A minibinder for an LLM class flavin-dependent oxidoreductase

The starting design was an 86-residue minibinder that laid its C-terminal strand alongside the N-terminal strand of its target, an LLM class flavin-dependent oxidoreductase from the Terrabacteria group.

Target sequence, possibly one domain of the protein: MKYGTVLAVGDPRPIPELARAAEAAGWDAIFLADPVWGVAPWVTLAACAAVTGRIRLGTMLTPPSAWRPWRLAAEVATLDNLSGGRAILSVGLGATDAGFEDVGEETDRRVRAQLLDEGLDIITGLWKGQPFSYEGRRYRLTPINFPAPPPPVQQPRVPIWCVGLGAIASRWTGRFATTGCCRMCSAMG

Starting binder sequence: SGMTPEEFQDFVDDLQEVMPPEDISLGTDEDGKLRQPLIDISDEDVDPVNLEIDEEDNSVNILNAKTGELLAKLPLLLPYSIIIRF

Structure prediction before any mutation:
Amino acid sequence: MKYGTVLAVGDPRPIPELARAAEAAGWDAIFLADPVWGVAPWVTLAACAAVTGRIRLGTMLTPPSAWRPWRLAAEVATLDNLSGGRAILSVGLGATDAGFEDVGEETDRRVRAQLLDEGLDIITGLWKGQPFSYEGRRYRLTPINFPAPPPPVQQPRVPIWCVGLGAIASRWTGRFATTGCCRMCSAMG
Amino acid sequence: SGMTPEEFQDFVDDLQEVMPPEDISLGTDEDGKLRQPLIDISDEDVDPVNLEIDEEDNSVNILNAKTGELLAKLPLLLPYSIIIRF
């Protein structure tokens, strides 16, 4: 079994040294929050990658509904390349009062689950290569064939963890619980 | 700087809203106050854990809840944090 720690700190400046200290202390991973508004996790994780060599670097958790999928796909691929294959993407819907309404993000849990499902299809599709196109309820992408960042280096892919499935299953068994999210697709033990 | 106890309790409450109760183990200090909840992301077929804060060396002991076996002992970096088992 492996153990990670969440660095829930409101100031990005101490976080890279905390990541270095976590690695030296024997932790297997550090995780940052991915709030609608707050300390930007992917920028901060890139700084952590620069001062660590082994520790895994991820979010807990990213709501894909608050991201453009192609932007999130690029953030994770870039971190995975910078870190030599240490990125972890954990996804979920986020808490009910996580500030989505305040900034005009989608608040309906069922719509957010659809955005999550289609978002993961686009993210994993873009990581596989170009040209890439997509037709769904929430997203429509014409073929993308302009220059792309290097794909993630991890095989079979960057681990994607689905968090909060029980909460969704307890209220409404949407497609979120069974589509696009697979713990077995994570080669992470 | 890290979270206040009140900010941490709000964060734990938000986490409990989105996670099944069985995937969360609560870590407490010697006075029974919440410090180090654990989320279990592991696949399956693992025993539940108990967490014990060792305030003498500022570490967390992670114990098999059925057998009492010490599974891990990890130095704490923040007074309030979440542990992920995977």

All structures and effects on binding described here were computed predictions, not measurements.

The binder's Ile82, Ile84 and Phe86 made backbone hydrogen bonds with the target's Val6, Gly4 and Lys2, respectively. Just before that strand, the binder's stretch from Leu74 to Leu78 lay against a target helix and nearby loops. Each mutant was made from the running best, initially this design, and compared with it.

The first mutant had glutamine in place of Ile83, which rested against the target's Trp27. The substitution made the predicted interaction far weaker. No reliable bound arrangement emerged, so there were no new contacts to read, but a polar amide was probably a poor replacement for a hydrocarbon against the indole ring.

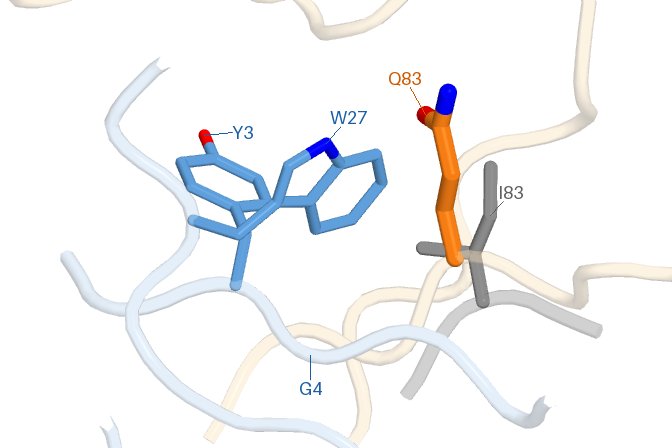
Glutamine (orange) in place of the binder's Ile83 (gray), with the target's Tyr3, Gly4 and Trp27 in blue. Here and below, any dashes link polar atoms that lie close in one sampled model; the text counts only contacts that most of the models share.

The second mutant had phenylalanine in place of Ile41, a loop residue touching the target's Trp161, and valine in place of Ile84, which touched the target's Val6, Phe31 and Met60. Under these substitutions, the computed affinity hardly moved. Phe41 additionally reached the target's Met60, Val163 and Ala169, while Val84 kept its backbone pairing but lost the target's Val6. Either both were tolerated or a gain offset a loss.

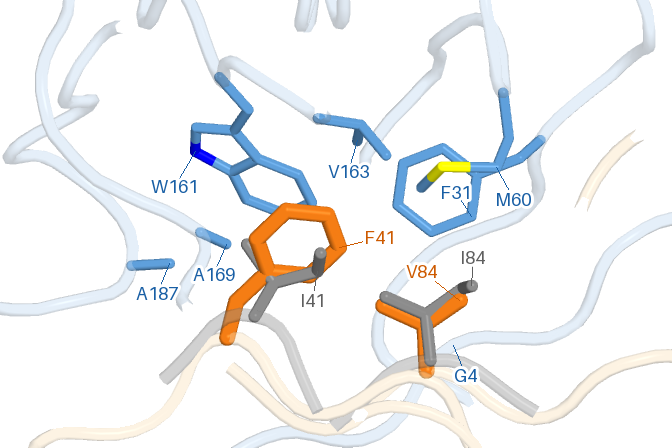
Phenylalanine in place of Ile41 and valine in place of Ile84, with target residues including Phe31, Met60 and Trp161.

Next came alanine in place of Ser25 and asparagine in place of Asp40, two strand residues with no lasting hold on the target. The pair rendered the binder more potent in predicted binding, and this mutant became the running best. Ala25 stayed clear and Asn40 only grazed the target's Met1, but the binder's Val18 now met the target's Leu165, and its Phe86 met the target's Phe31. The benefit may have been indirect, and neither substitution could be credited alone.

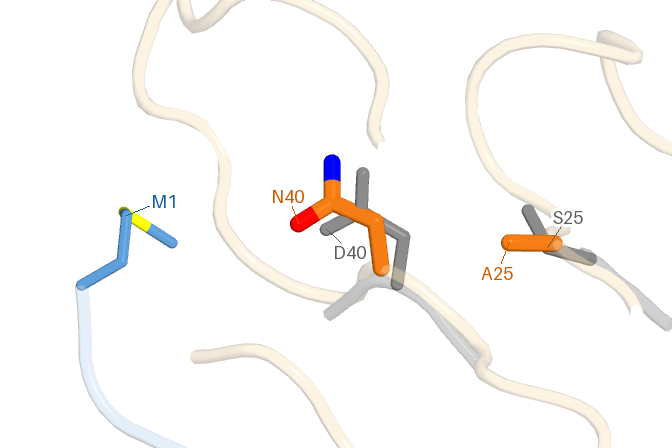
Alanine in place of Ser25 and asparagine in place of Asp40, with the target's Met1.

The fourth mutant had leucine in place of Ile41, which at this point touched the target's Trp161 and shared a backbone hydrogen bond with its Ala169. In this binder, the substitution did not appreciably alter modelled binding, and it was not kept. Leu41 lacked that bond but lay against the target's Met60 and Trp161. Together with the earlier phenylalanine, this suggested a position open to several hydrophobic shapes.

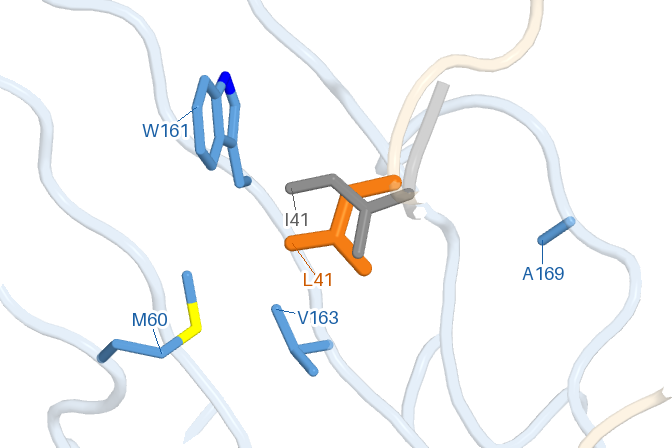
Leucine in place of Ile41, with the target's Met60, Trp161, Val163 and Ala169.

Two loop positions changed next, with isoleucine in place of Lys33, which had no regular target partner, and lysine in place of Glu44, which brushed the target's Met1. For predicted binding, the pair was beneficial, and both were carried forward. Ile33 still had no partner and Lys44 brushed the same methionine, so the contacts did not explain the gain.

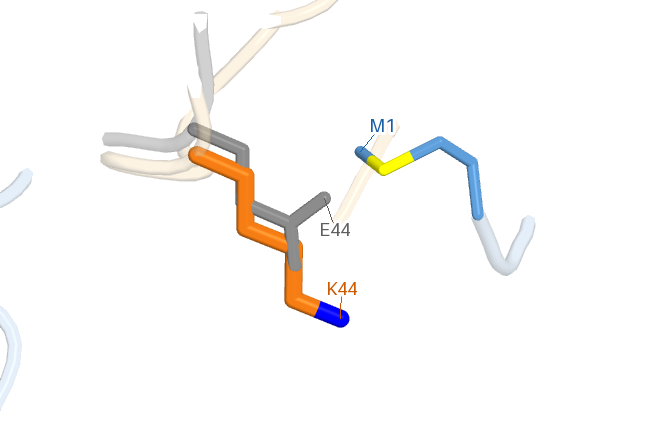
Lysine in place of Glu44, with the target's Met1.

The sixth mutant had lysine in place of Phe86, which sat among the target's Lys2, Tyr3, Ala29 and Trp161. Relative to the running best, this made the modelled interaction much weaker. The binder could no longer be placed with confidence. A flexible, charged side chain probably could not stand in for an aromatic ring in this largely hydrophobic niche.

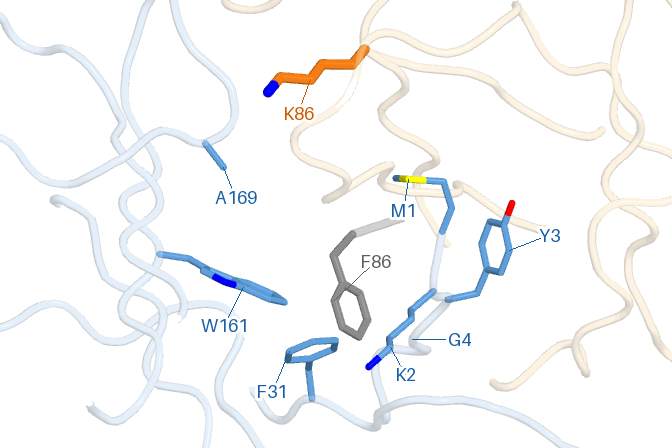
Lysine in place of Phe86, overlaid on the earlier design's pose, with target residues including Lys2, Tyr3, Phe31 and Trp161.

The seventh mutant had tryptophan in place of Pro75 and threonine in place of Leu77. The proline had touched the target's Ala25 and made a backbone hydrogen bond to its Trp27, while the leucine had covered the target's Ala21, Ala22 and Trp27. Under this pair, the expected affinity moved sharply downward. The binder shifted, Trp75 kept the alanine contact without the hydrogen bond, and Thr77 lost hold of the target. Losing proline's rigidity or leucine's reach to the helix could each have contributed.

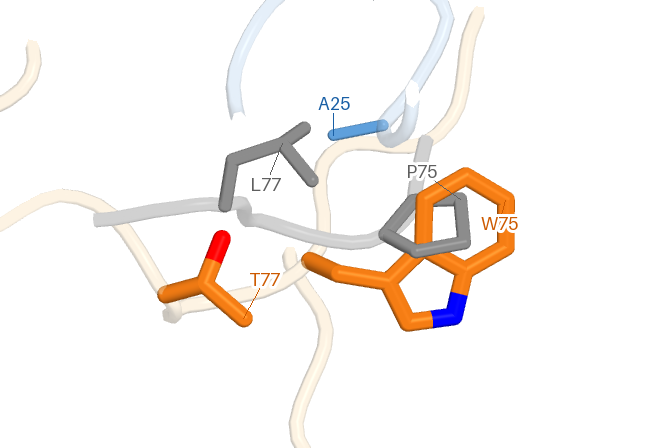
Tryptophan in place of Pro75 and threonine in place of Leu77, with the target's Ala25 and the old binder overlaid on the new pose.

Then came tyrosine in place of Leu78, which lay on the target's Leu7 and Val9, and aspartate in place of Phe86, in its niche by the target's Tyr3 and Trp161. These rendered the binder far less potent in computed binding. In a shifted pose, Tyr78 merely skimmed the target's Leu18, and Asp86 held only the target's Lys2, with the backbone bond intact. This fitted the idea that position 86 disfavors charge, though the tyrosine may also have hurt.

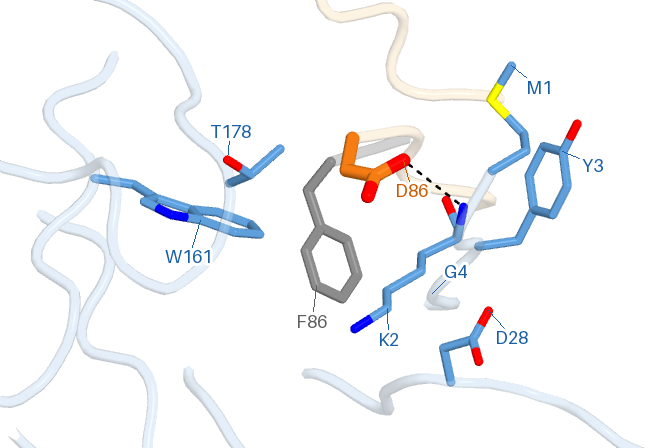
Aspartate in place of Phe86, with target residues including Lys2, Tyr3, Asp28 and Trp161.

The ninth mutant had asparagine in place of Asp31, a loop residue without persistent target contacts. The substitution left predicted binding essentially unaltered and was not retained. Asn31 made no such contacts either, so the charge here seemed to matter little.

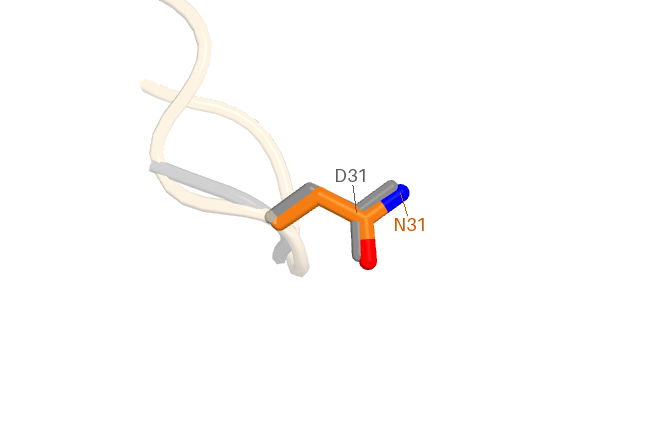
Asparagine in place of Asp31, with no target residue near enough to draw.

The tenth mutant had serine in place of both Val46, which touched the target's Met1, and Leu78, which covered the target's Leu7 and Val9. For modelled binding, this was harmful. Ser46 kept only a glancing contact, Ser78 came away, and the binder's Leu77 lost the target's Ala21. Small polar side chains probably left hydrophobic surface uncovered, although the two effects could not be separated.

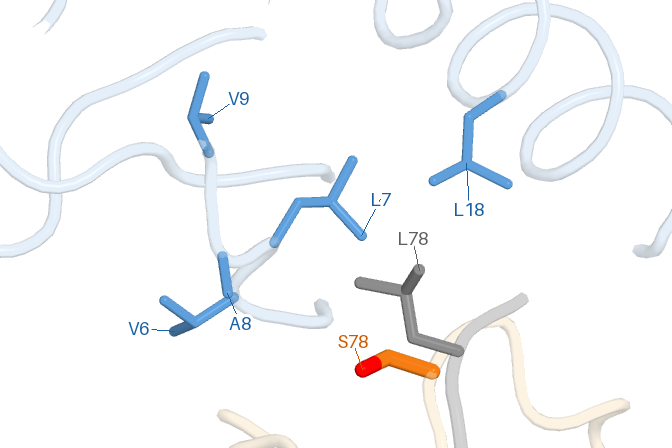
Serine in place of Leu78, with target residues including Leu7, Val9 and Leu18.

Another mutant paired glutamate in place of Val46, beside the target's Met1, with tryptophan in place of Ser81, which hydrogen-bonded to the target's Thr5 and the backbone of its Val6. Relative to the running best, the predicted interaction became far weaker. Glu46 still touched the methionine. Trp81 traded the hydrogen bonds for contact with the target's Thr5, Leu7 and Trp27, and the binder's Leu77 lost that tryptophan. Crowding by the large ring or the new charge at position 46 might have been responsible.

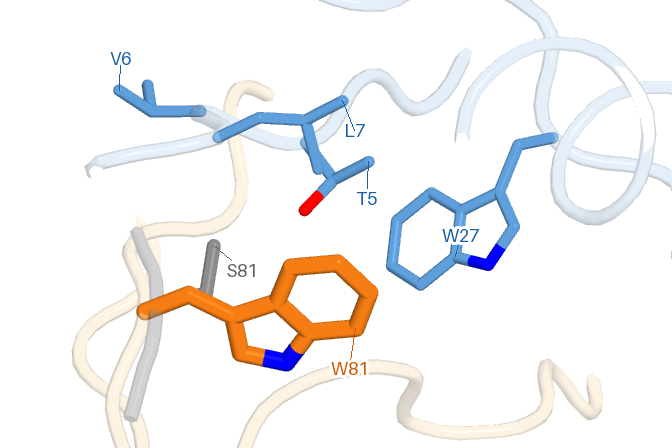
Tryptophan in place of Ser81, with the target's Thr5, Val6, Leu7 and Trp27.

The twelfth mutant had leucine in place of both Asp43, which just reached the target's Met184, and Arg85, which lay along the target's Met1 and Tyr3. Under these substitutions, the computed affinity fell steeply. The pose shifted, and Leu43 met the target's Trp161 while the binder's Ile41 lost it. Leu85 kept arginine's partners. The loop may have rearranged unfavorably, or arginine may have better suited a partly exposed site.

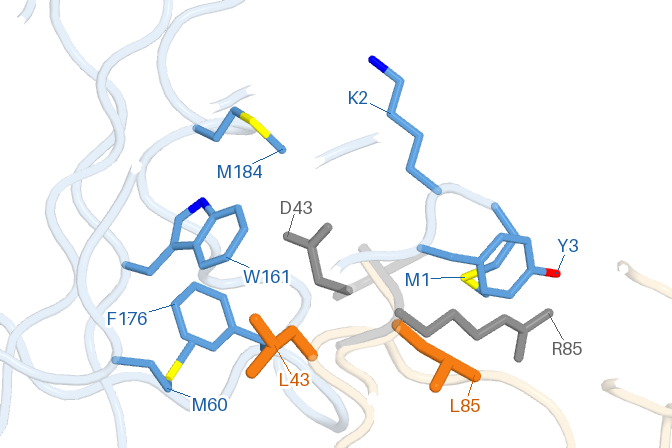
Leucine in place of Asp43 and Arg85, with target residues including Met1, Tyr3, Trp161 and Met184.

Next was valine in place of Pro37, a residue in the binder's second strand with no stable target contact. This rendered the binder more potent in predicted binding and gave a new running best. Val37 also stayed off the target. The binder's Met3 regained the target's Ala8, while its Ser81 lost both hydrogen bonds and its Leu77 lost the target's Trp27, so the contacts gave no clear explanation. Valine favors strands and restores the backbone NH that proline lacks, which may have steadied the binder's fold.

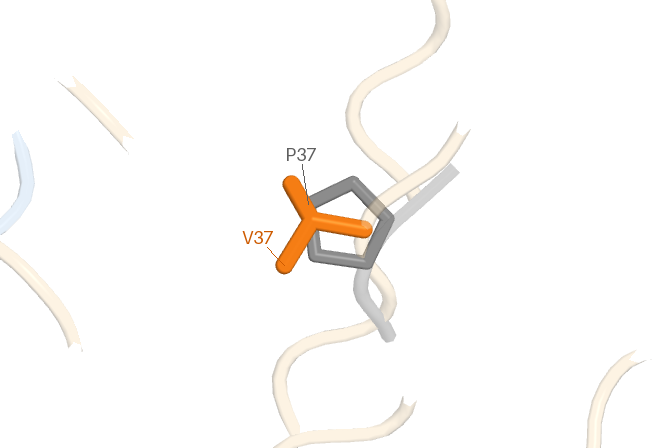
Valine in place of Pro37, with no target residue close enough to show.

The fourteenth mutant had glutamate in place of Asp23, a loop residue that did not engage the target. In this binder, the substitution scarcely altered expected binding, and it was set aside. Glu23 remained unengaged, though the binder's Ser42 picked up the target's Met1. A slightly longer side chain of the same charge presumably changed little.

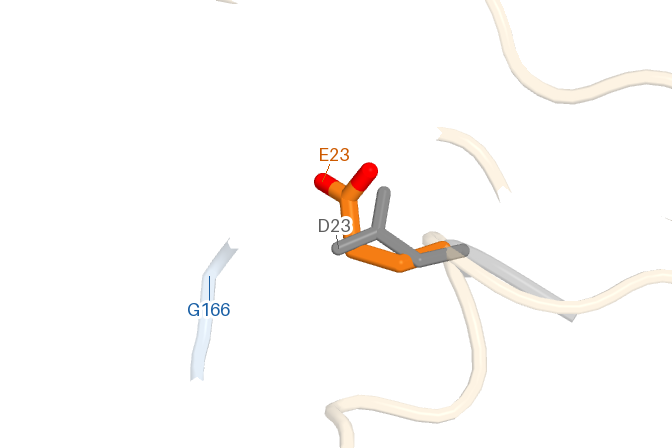
Glutamate in place of Asp23, with the target's Gly166.

The fifteenth mutant had leucine in place of Ile62, which touched the target's Tyr3, and serine in place of Ile82, which paired with and leaned on the target's Val6. For predicted binding, the combination was very harmful. The binder adopted a different pose, in which Leu62 still touched the tyrosine but Ser82 had no lasting partner. Serine may have loosened the strand pairing, though its effect was not isolated.

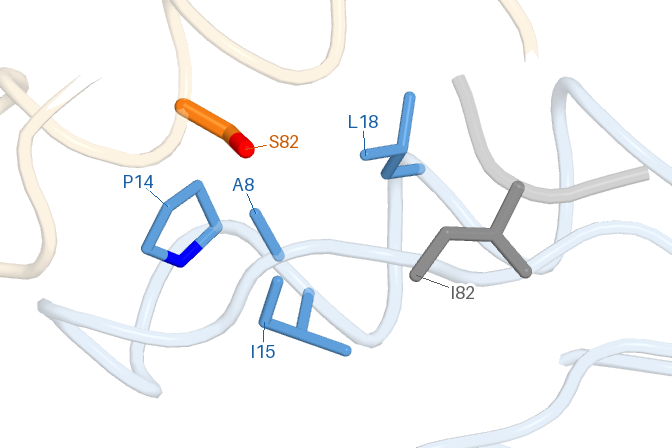
Serine in place of Ile82, with the target's Ala8, Pro14, Ile15 and Leu18 and the old binder overlaid on the new pose.

The sixteenth mutant had glutamate in place of Asp43, by now free of regular target contact, and tyrosine in place of Leu74, which touched the target's Tyr3, Gly26 and Trp27. Relative to the running best, the modelled interaction was neither clearly stronger nor weaker, and the pair was not kept. Glu43 grazed the target's Ser170, and Tyr74 retained leucine's partners, although the binder's Pro75 lost its hydrogen bond. The site apparently had room for a ring.

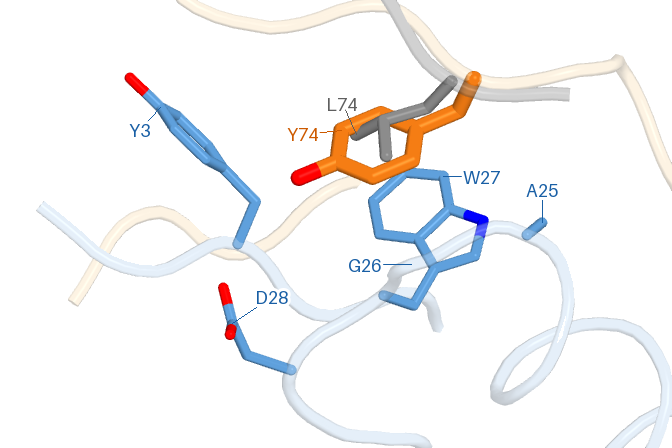
Tyrosine in place of Leu74, with target residues including Tyr3, Gly26 and Trp27.

The best design overall was the thirteenth mutant, which had a confidently modelled interface and was predicted to bind far better than the start. It carried alanine in place of Ser25, isoleucine in place of Lys33, valine in place of Pro37, asparagine in place of Asp40 and lysine in place of Glu44.

Final binder sequence: SGMTPEEFQDFVDDLQEVMPPEDIALGTDEDGILRQVLINISDKDVDPVNLEIDEEDNSVNILNAKTGELLAKLPLLLPYSIIIRF

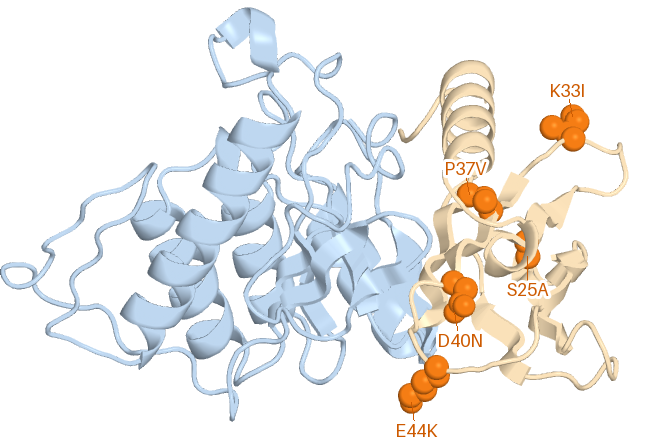
The whole final complex, with the target pale blue, the binder pale orange and side chains that differ from the start as orange spheres.

Against this target, the predictions favored a binder strand paired with the target's N-terminal strand and bearing hydrophobic side chains at positions 82, 83, 84 and 86. The evidence was cleanest for Ile83 against the target's Trp27 and for aromatic Phe86 by the target's Tyr3 and Trp161. Paired substitutions also supported keeping the binder's Pro75, Leu77, Leu78 and Ile82 and, less certainly, Val46, Arg85 and a small residue at 81, whose hydrogen bonds appeared dispensable. Binder positions 41 and 74 accepted aliphatic or aromatic side chains.

The predictions disfavored polar or charged replacements in the central hydrophobic contacts, and added bulk brought no clear gain. They favored leaving those contacts intact and adjusting positions at or beyond the edge of the interface, such as a proline within one of the binder's own strands.